# Fitting a minibinder to a bacterial flavin reductase domain

A tyrosine on a loop, just ahead of a strand rich in phenylalanine, is the landmark of this site. The target is a bacterial FMN-binding flavin reductase domain protein, and its partner is a 93-residue minibinder.

Target sequence: MLRSRNSGECVINLPTTRLTDTVVRIGNTSGAEIDKFAEFGLTSEQGEKVDAPLIDECHANFECRLHDDALVDKYNFFIFEVVKAHVAPSPKHPETLHYTGDGVFMVSGKIISRRSLFRPDML

Starting binder: GRRRRRSFDAEELLRIMLGDGDDDDDEDRERAKRAMRELAMQAMRNPEARRIVRKRFKPSKEDLMASSNDGNVDVMFAVKGGKVKVLVRQPKR

Predicted structure:
């Protein structure tokens, strides 16, 4: 998850596996991620509902406003209202990254079929 | 190329979360559902964080769309007060 933010508003960006190395490199830096976009070859567009950039190379973008900050100081837990979403027209089944610690990622989104093994009435 | 994306405003997202779609645009809605599920899969869930959110946020069962992950980061989509929320926990560095 790549979060670009400005003053209580943010965009949550969903990268695919195409951005794996870039996500790692951004995570190695400190400070606001939005300031790093050009350094990593990323392209941004201004959000439609929030004053924060959308990352074009990500599969999806969620424009958010902070709704409740009561849990941030103690638990680093953010509650956002989602005011707009943008989703790329392809791929239909994006493959995404889920960091599991220790430099290891789980990949999600691959579709496999075993349709021929099912009884027709069980489909 | 920077292709035009399909955009969903707050009312459309609410309908997607509630399953209230009665039009023929199933592919667009499925793409949005899929993106939300994949975003929720990017984070690892923490049972303690889940308990704290339930205690303070007090969501009803109808207010939640969640994916389950083990780990230090939770992402959960929910409906509360007629609005779509996303709840994010990130570990402090």
């Amino acid at each position: 998850m790549l979060r670009s933010r400005n003053s209580g508003e943010c965009v949550i960006n969903l990268p695919t596996t195409r951005l794996t190395d870039t996500v790692v490199r951004i995570g190695n830096t400190s400070g606001a991620e939005i300031d790093k976009f050009a350094e990593f070859g990323l392209t941004s567009e201004q959000g439609e509902k929030v004053d924060a950039p959308l990352i074009d190379e990500c599969h999806a973008n969620f424009e958010c406003r902070l709704h409740d900050d009561a849990l941030v100081d103690k638990y680093n837990f953010f509650i956002f209202e989602v005011v707009k979403a943008h989703v790329a027209p392809s791929p239909k089944h994006p493959e995404t990254l889920h960091y599991t610690g220790d430099g290891v990622f789980m990949v999600s989104g691959k579709i496999i079929s075993r349709r021929s093994l099912f009884r027709p009435d069980m489909l | 190329g920077r292709r035009r994306r399909r955009s969903f405003d707050a009312e459309e997202l609410l309908r997607i979360m509630l399953g209230d779609g009665d039009d023929d645009d199933d592919e667009d809605r499925e793409r949005a559902k899929r993106a939300m599920r994949e975003l929720a899969m990017q984070a690892m869930r923490n049972p303690e964080a889940r308990r704290i959110v339930r205690k303070r946020f007090k969501p009803s069962k109808e207010d939640l769309m969640a994916s389950s992950n083990d780990g230090n980061v939770d992402v959960m989509f929910a409906v509360k007060g007629g609005k779509v929320k996303v709840l994010v926990r990130q570990p402090k560095r």

All structures and binding outcomes here are computed rather than measured.

At the start, binder strand 1 pairs with the backbone of target Ala85 and Val87, and strand 3 with target Phe78, Phe80 and Val82. Helix 2 lies across target Phe62 and His98, while helix 3 meets the landmark, Tyr75.

Mutations always refer to the binder, and the residues they touch belong to the target. Each mutant is built on the running best, initially the starting binder.

## Helix 2 and the N-terminal loop

Problem: Binder Leu39, on helix 2, rests against target Met1, Ile12, Leu14 and Phe62. Is binding gained or reduced with L39T?

Solution: Gained, in the prediction, and L39T is kept. Threonine retains only Phe62, while binder Arg34 and Arg56 gain hydrogen bonds to target His93 and Tyr75, respectively. A smaller side chain may let the helices settle more comfortably.

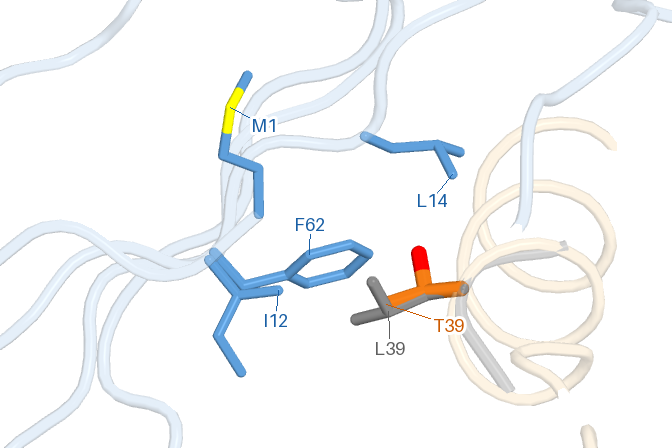
L39T, with the old side chain gray, the new one orange, and target Met1, Ile12, Leu14 and Phe62 blue. In every panel, a dashed line is a polar contact in that particular model; the text goes by what most predictions agree on, which may be fewer bonds.

Problem: Binder loop residue Arg5 hydrogen-bonds to the backbone of target Asp56, Cys58 and His59 and lies along His86 to Ala88. Loop residue Ser67 has no lasting contact, and Lys85, on strand 3, meets target His67 and Glu81. Any binding benefit from R5F/S67P/K85L?

Solution: Yes, a predicted benefit, and all three carry forward. Phe5 keeps the packing without the hydrogen bonds, Leu85 trades a hydrogen bond to target His67 for contact with Ile79, and Pro67 stays clear. Nonpolar packing may help, though no mutation is tested alone.

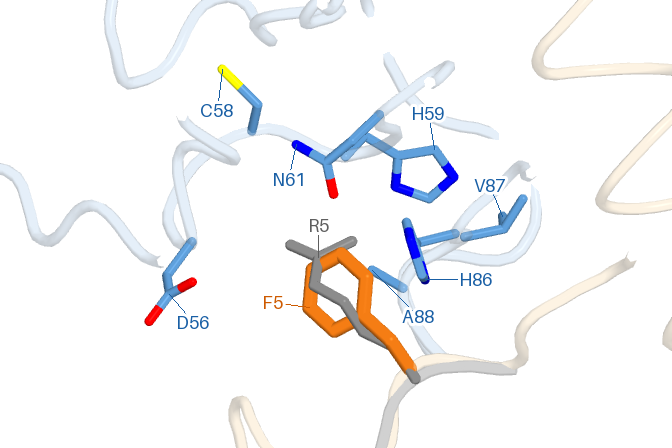
R5F beside target Asp56, His59, His86, Val87 and Ala88.

Problem: In the binder's N-terminal loop, Arg2 touches target Asp56 and Arg3 is free. On helix 3, Ala49 grazes target Phe77 and Ile52 meets Tyr75. Explain what R2H/R3H/A49L/I52W does to binding.

Solution: It leaves predicted binding about unchanged and is not kept. His2 hydrogen-bonds to target Glu45, Asp56 and Asn61, but the other three find no steady partner. Gains in the loop may offset losses along helix 3.

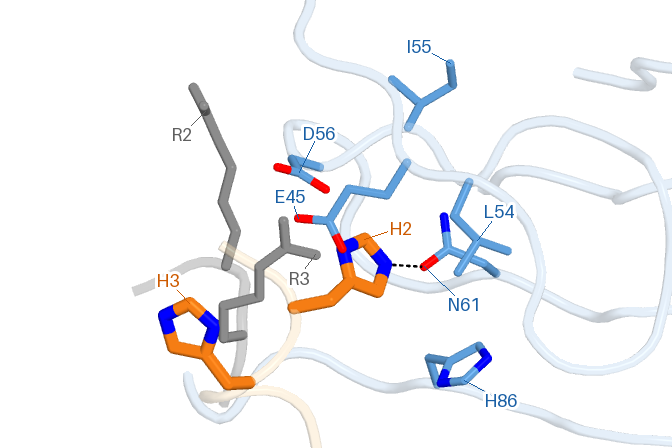
R2H/R3H near target Glu45, Asp56 and Asn61, with the old binder laid onto the new pose.

## The paired strands

Problem: Binder Arg6 pairs with the backbone of target Val87, and Leu13, on helix 1, touches Val82 and Ala85. On strand 3, Val86 nestles among target Ile12, Phe80 and Val82, while Leu87 grazes Phe78 and Ile79. How should R6I/L13Y/V86N/L87I rank against the running best?

Solution: Far below it in predicted binding, so it is dropped. Ile6, Tyr13 and Ile87 add packing against target Pro89, Phe62 and Ile79, respectively, but Asn86 loses its packing with Ile12 and Phe80. Burying a polar amide among oily side chains is one plausible cost.

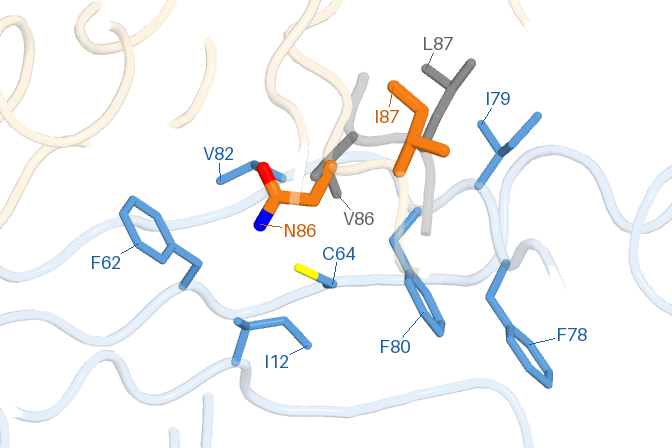
V86N/L87I among target Ile12, Ile79, Phe80 and Val82.

Problem: Binder Val86 occupies that same nonpolar patch, and nearby Lys83 forms a salt bridge with target Glu81. In the binder's loops, Asn72 is free and Gln90 bonds through its backbone to target Asn76. The budget covers only mutants that improve binding. Does N72A/K83R/V86A/Q90M qualify?

Solution: It qualifies; predicted binding goes up, and all four are kept. Met90 adds contact with target Phe78, Arg83 preserves the salt bridge, and Ala72 brushes Tyr99 and Thr100. Ala86 keeps only backbone pairing, so valine's packing appears dispensable in this combination.

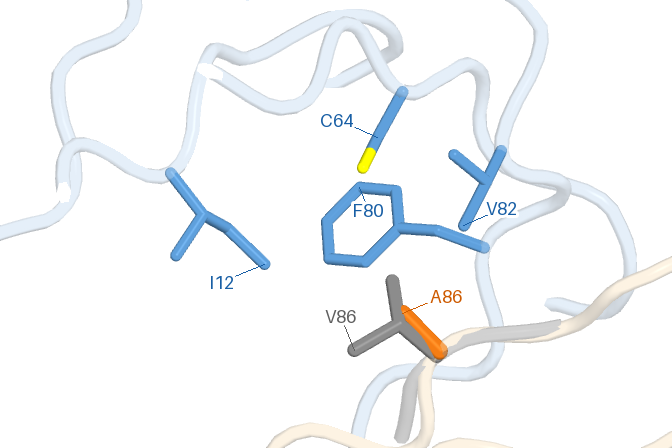
V86A facing target Ile12, Cys64, Phe80 and Val82.

## Helices 2 and 3

Problem: Binder Ala40, on helix 2, has no steady partner, and Ile52 now leans on target Phe77. Might A40S/I52L make this a weaker binder?

Solution: Not weaker, just about equivalent in the prediction, and the running best stands. Ser40 remains off the interface and Leu52 keeps the Phe77 contact, as suits a conservative swap.

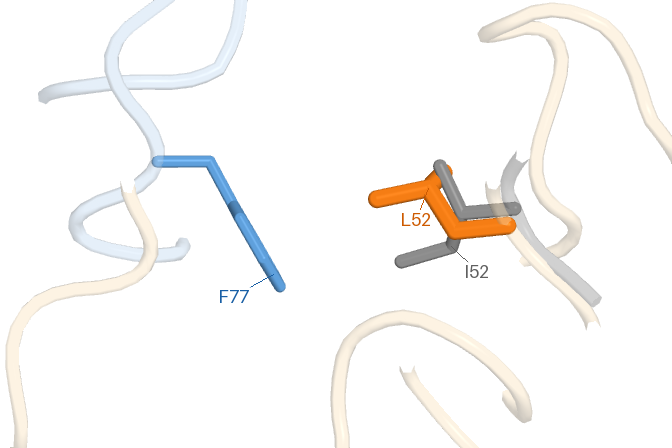
I52L beside target Phe77.

Problem: Binder Glu38, on helix 2, hydrogen-bonds to target Thr96 and Ser108. Ile52 touches target Phe77, and loop residue Asp70 pairs with the backbone of Gly101. Is binding gained or reduced with E38Q/I52K/D70Y?

Solution: Predicted binding is reduced, and the mutant is discarded. Gln38 loses target Ser108 while bonding to the Pro94 backbone, Lys52 disengages, and Tyr70 moves onto Leu2, Ile26 and Phe37. A carboxylate may suit the two hydroxyls better, but the pose also shifts, blurring the cause.

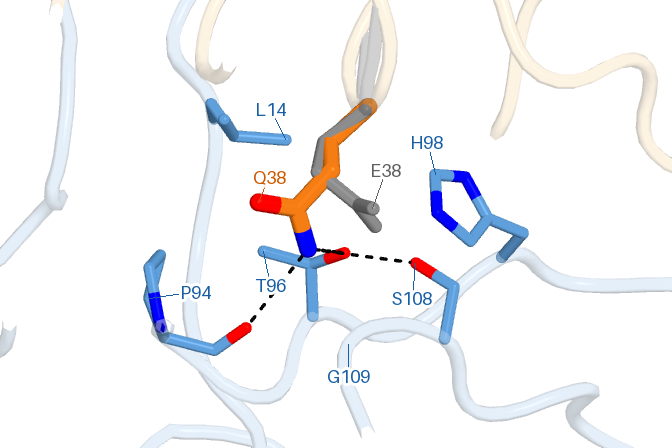
E38Q with target Pro94, Thr96, His98 and Ser108.

## The strands and adjoining loops

Problem: Binder Leu87, on strand 3, now lies against target Phe77. Any binding benefit from L87Y?

Solution: No predicted benefit and no harm, so leucine stays. Tyr87 reaches both target Phe77 and Ile79, suggesting that there is room for a ring but no need for one.

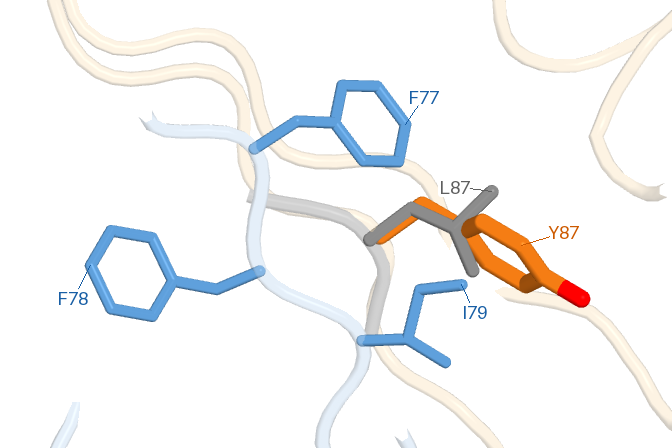
L87Y alongside target Phe77, Phe78 and Ile79.

Problem: Binder Phe5 covers target His86 to Ala88, Arg6 pairs with Val87, and Ala72 skims Tyr99 and Thr100. Explain what F5L/R6Q/A72L does to binding.

Solution: It greatly impairs predicted binding and is dropped. Leu5 and Gln6 keep their predecessors' contacts, while Leu72 presses against target Val23, Tyr99 and Phe105. The pose shifts, and binder Leu64 leaves target Tyr75 and Phe77. Bulk at position 72 may displace the binder, though the other mutations could contribute.

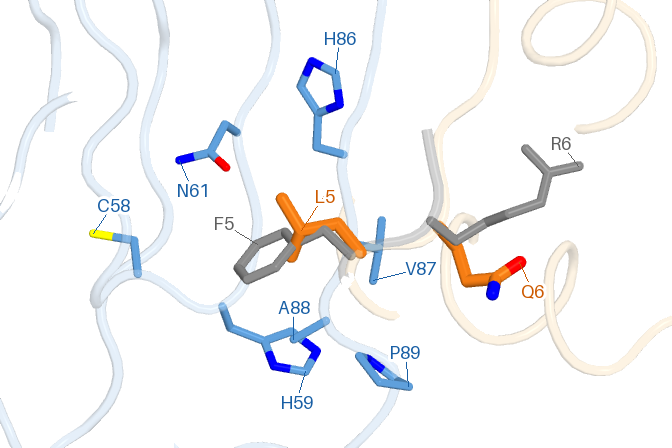
F5L/R6Q along target His86, Val87, Ala88 and Pro89.

Problem: Binder Val75, on strand 2, touches target Ile12. Binder Lys92, in the tail, meets target Asn76 and bonds to the Lys74 backbone. How should V75T/K92V rank against the running best?

Solution: About level in predicted binding, and neither mutation is kept. Thr75 only grazes target Ile12, and Val92 brushes Tyr75 and Asn76 without the hydrogen bond. The weakened contacts may contribute little.

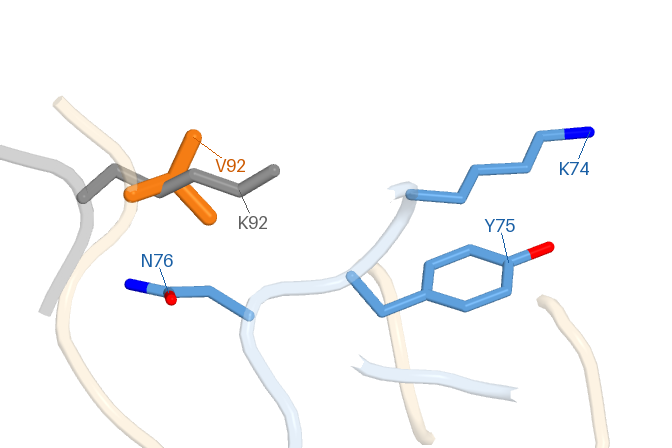
K92V near target Lys74, Tyr75 and Asn76.

## Around target Tyr75 and along strand 3

Problem: Binder Arg56, on helix 3, currently lacks a steady partner, and loop residue Met65 grazes target Tyr75. With funds only for improved binding, does R56Y/M65P qualify?

Solution: It does; computed binding rises, and both carry forward. Tyr56 hydrogen-bonds to target Asp68 and lies against Leu71 and Ile79, a mixed surface suited to a ring bearing a hydroxyl. Pro65 still grazes Tyr75 and may stiffen its loop, where binder Asp63 gains a salt bridge to target Lys74. Either mutation could be responsible.

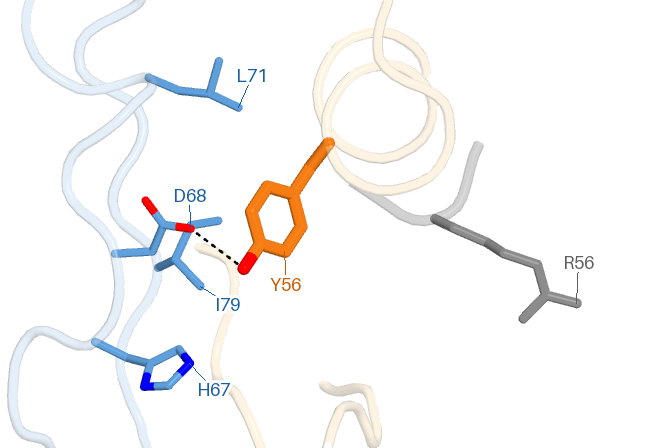
R56Y with target Asp68, Leu71 and Ile79, the old binder overlaid on the new pose.

Problem: Binder Ile52 touches target Phe77, Asp63 pairs with Lys74, and Pro67 now rests on Tyr75. Would I52R/D63N/P67M make a weaker binder?

Solution: Yes, a far weaker one in the prediction, so it is rejected. All three positions lose their contacts. Neutralizing Asp63 removes a charge pair, and replacing proline may loosen the loop. Position 52 lost contact in the I52W mutant without a net penalty, so that loss alone may not explain the drop.

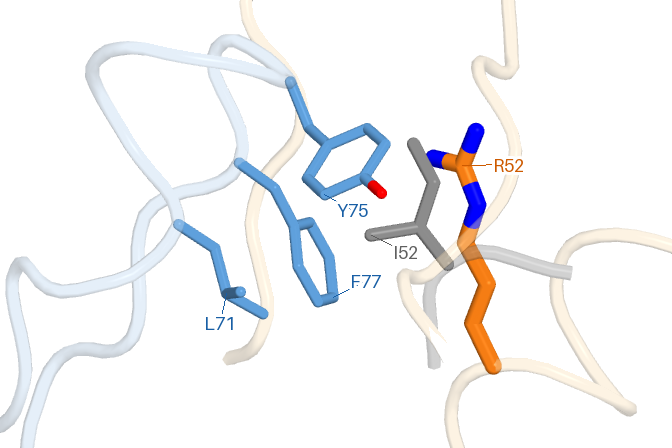
I52R near target Leu71, Tyr75 and Phe77.

Problem: Binder Val84, on strand 3, meets target Val82 through both backbone bonding and packing. Is binding gained or reduced with V84W?

Solution: Reduced, as modelled, and valine stays. Trp84 keeps both interactions, so local contacts do not explain the result. Elsewhere, binder Phe8 and Lys55 lose their packing with target Val87 and Tyr75, hinting that the large ring disturbs the wider fit.

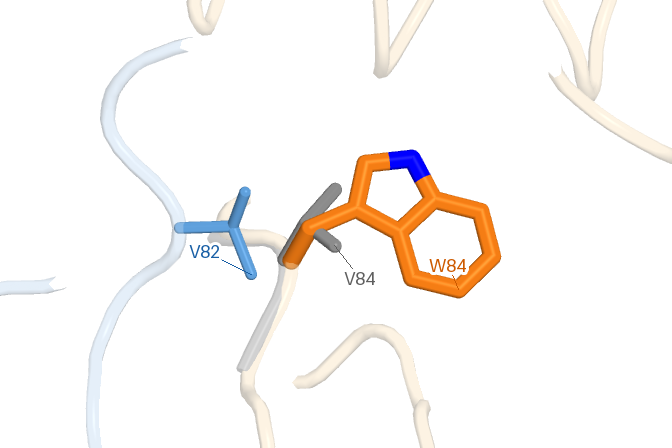
V84W against target Val82.

Problem: Binder Lys55, on helix 3, lies against target Tyr75. Asp70 skims target Tyr99, Gly101 and Asp102, and Val88, on strand 3, touches Phe80. Any binding benefit from K55T/D70E/V88L?

Solution: None. It is a predicted liability and is set aside. Leu88 adds target Leu2 and Ile12, but Thr55 and Glu70 have no steady contacts. Losing Tyr75 may outweigh the added packing, or leucine may crowd the strand.

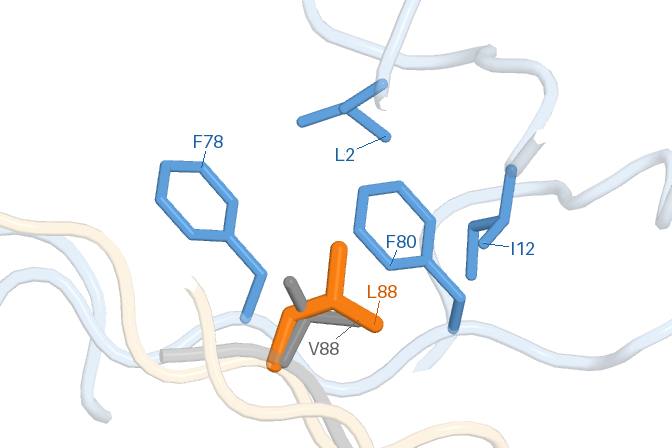
V88L among target Leu2, Ile12, Phe78 and Phe80.

Problem: Binder loop residue Glu62 lightly touches target Tyr75. Explain what E62F does to binding.

Solution: It impairs predicted binding, so glutamate stays. The new phenylalanine finds no steady partner. Binder Lys55 and Leu64 both release target Tyr75, although Ile52 gains it. The cost is probably indirect, through a rearranged loop.

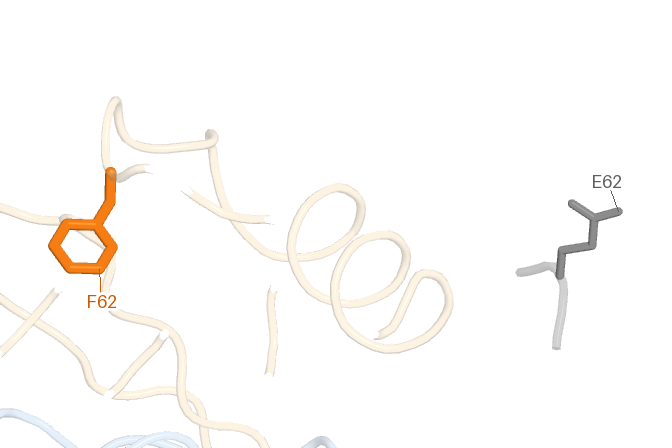
E62F, with the old binder laid onto the new pose and no target residue close enough to draw.

Problem: Binder Asp63 forms its salt bridge with target Lys74. On strand 3, Leu85 touches target His67 and Glu81, Ala86 pairs with Phe80, and Arg89 meets Phe77. How should D63S/L85V/A86P/R89L rank against the running best?

Solution: Far below it in predicted binding, and it is dropped. Ser63 loses the salt bridge, Val85 makes only glancing contacts, and Leu89 keeps target Phe77. Pro86 adds packing and retains a backbone bond to target Phe80, but proline lacks an amide hydrogen and tends to distort strands. Both strand strain and the lost charge pair are plausible causes.

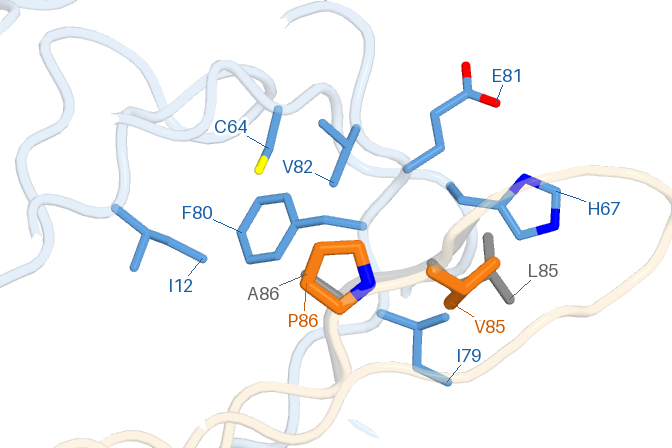
L85V/A86P beside target His67, Ile79, Phe80, Glu81 and Val82.

## The whole interface

The overall best carries R5F/L39T/R56Y/M65P/S67P/N72A/K83R/K85L/V86A/Q90M. It is predicted to bind far better than the starting binder, with a confidently modelled interface.

Final binder: GRRRFRSFDAEELLRIMLGDGDDDDDEDRERAKRAMRETAMQAMRNPEARRIVRKYFKPSKEDLPAPSNDGAVDVMFAVKGGRVLALVRMPKR

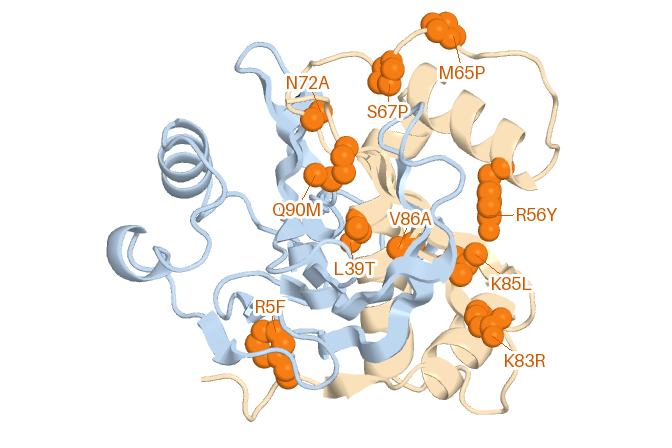
The final complex, with the target pale blue, the binder pale orange, and side chains that differ from the start as orange spheres.

The predictions favor backbone pairing through binder positions 6, 8, 84, 86 and 88. On helix 2, they prefer threonine to leucine at 39, the only gain traced to a single mutation.

The other favored features come from combined mutations and are less certain: phenylalanine at 5, glutamate at 38 for target Thr96 and Ser108, leucine at 85, methionine at 90 for target Phe78, and alanine at 72 and 86. A positive residue at 83 complements target Glu81. Around target Tyr75, the favored binder has tyrosine at 56, aspartate at 63 facing target Lys74, and prolines at 65 and 67, with Lys55 and Leu64 against the landmark ring.

The predictions disfavor tryptophan at binder position 84 and phenylalanine at 62. More tentatively, they argue against asparagine or proline at 86, a positive charge at 52, extra bulk at 70 or 72, and replacing Arg6 or Asp63. Added contacts alone do not reliably improve predicted binding, especially when they come at the expense of the hold on target Tyr75.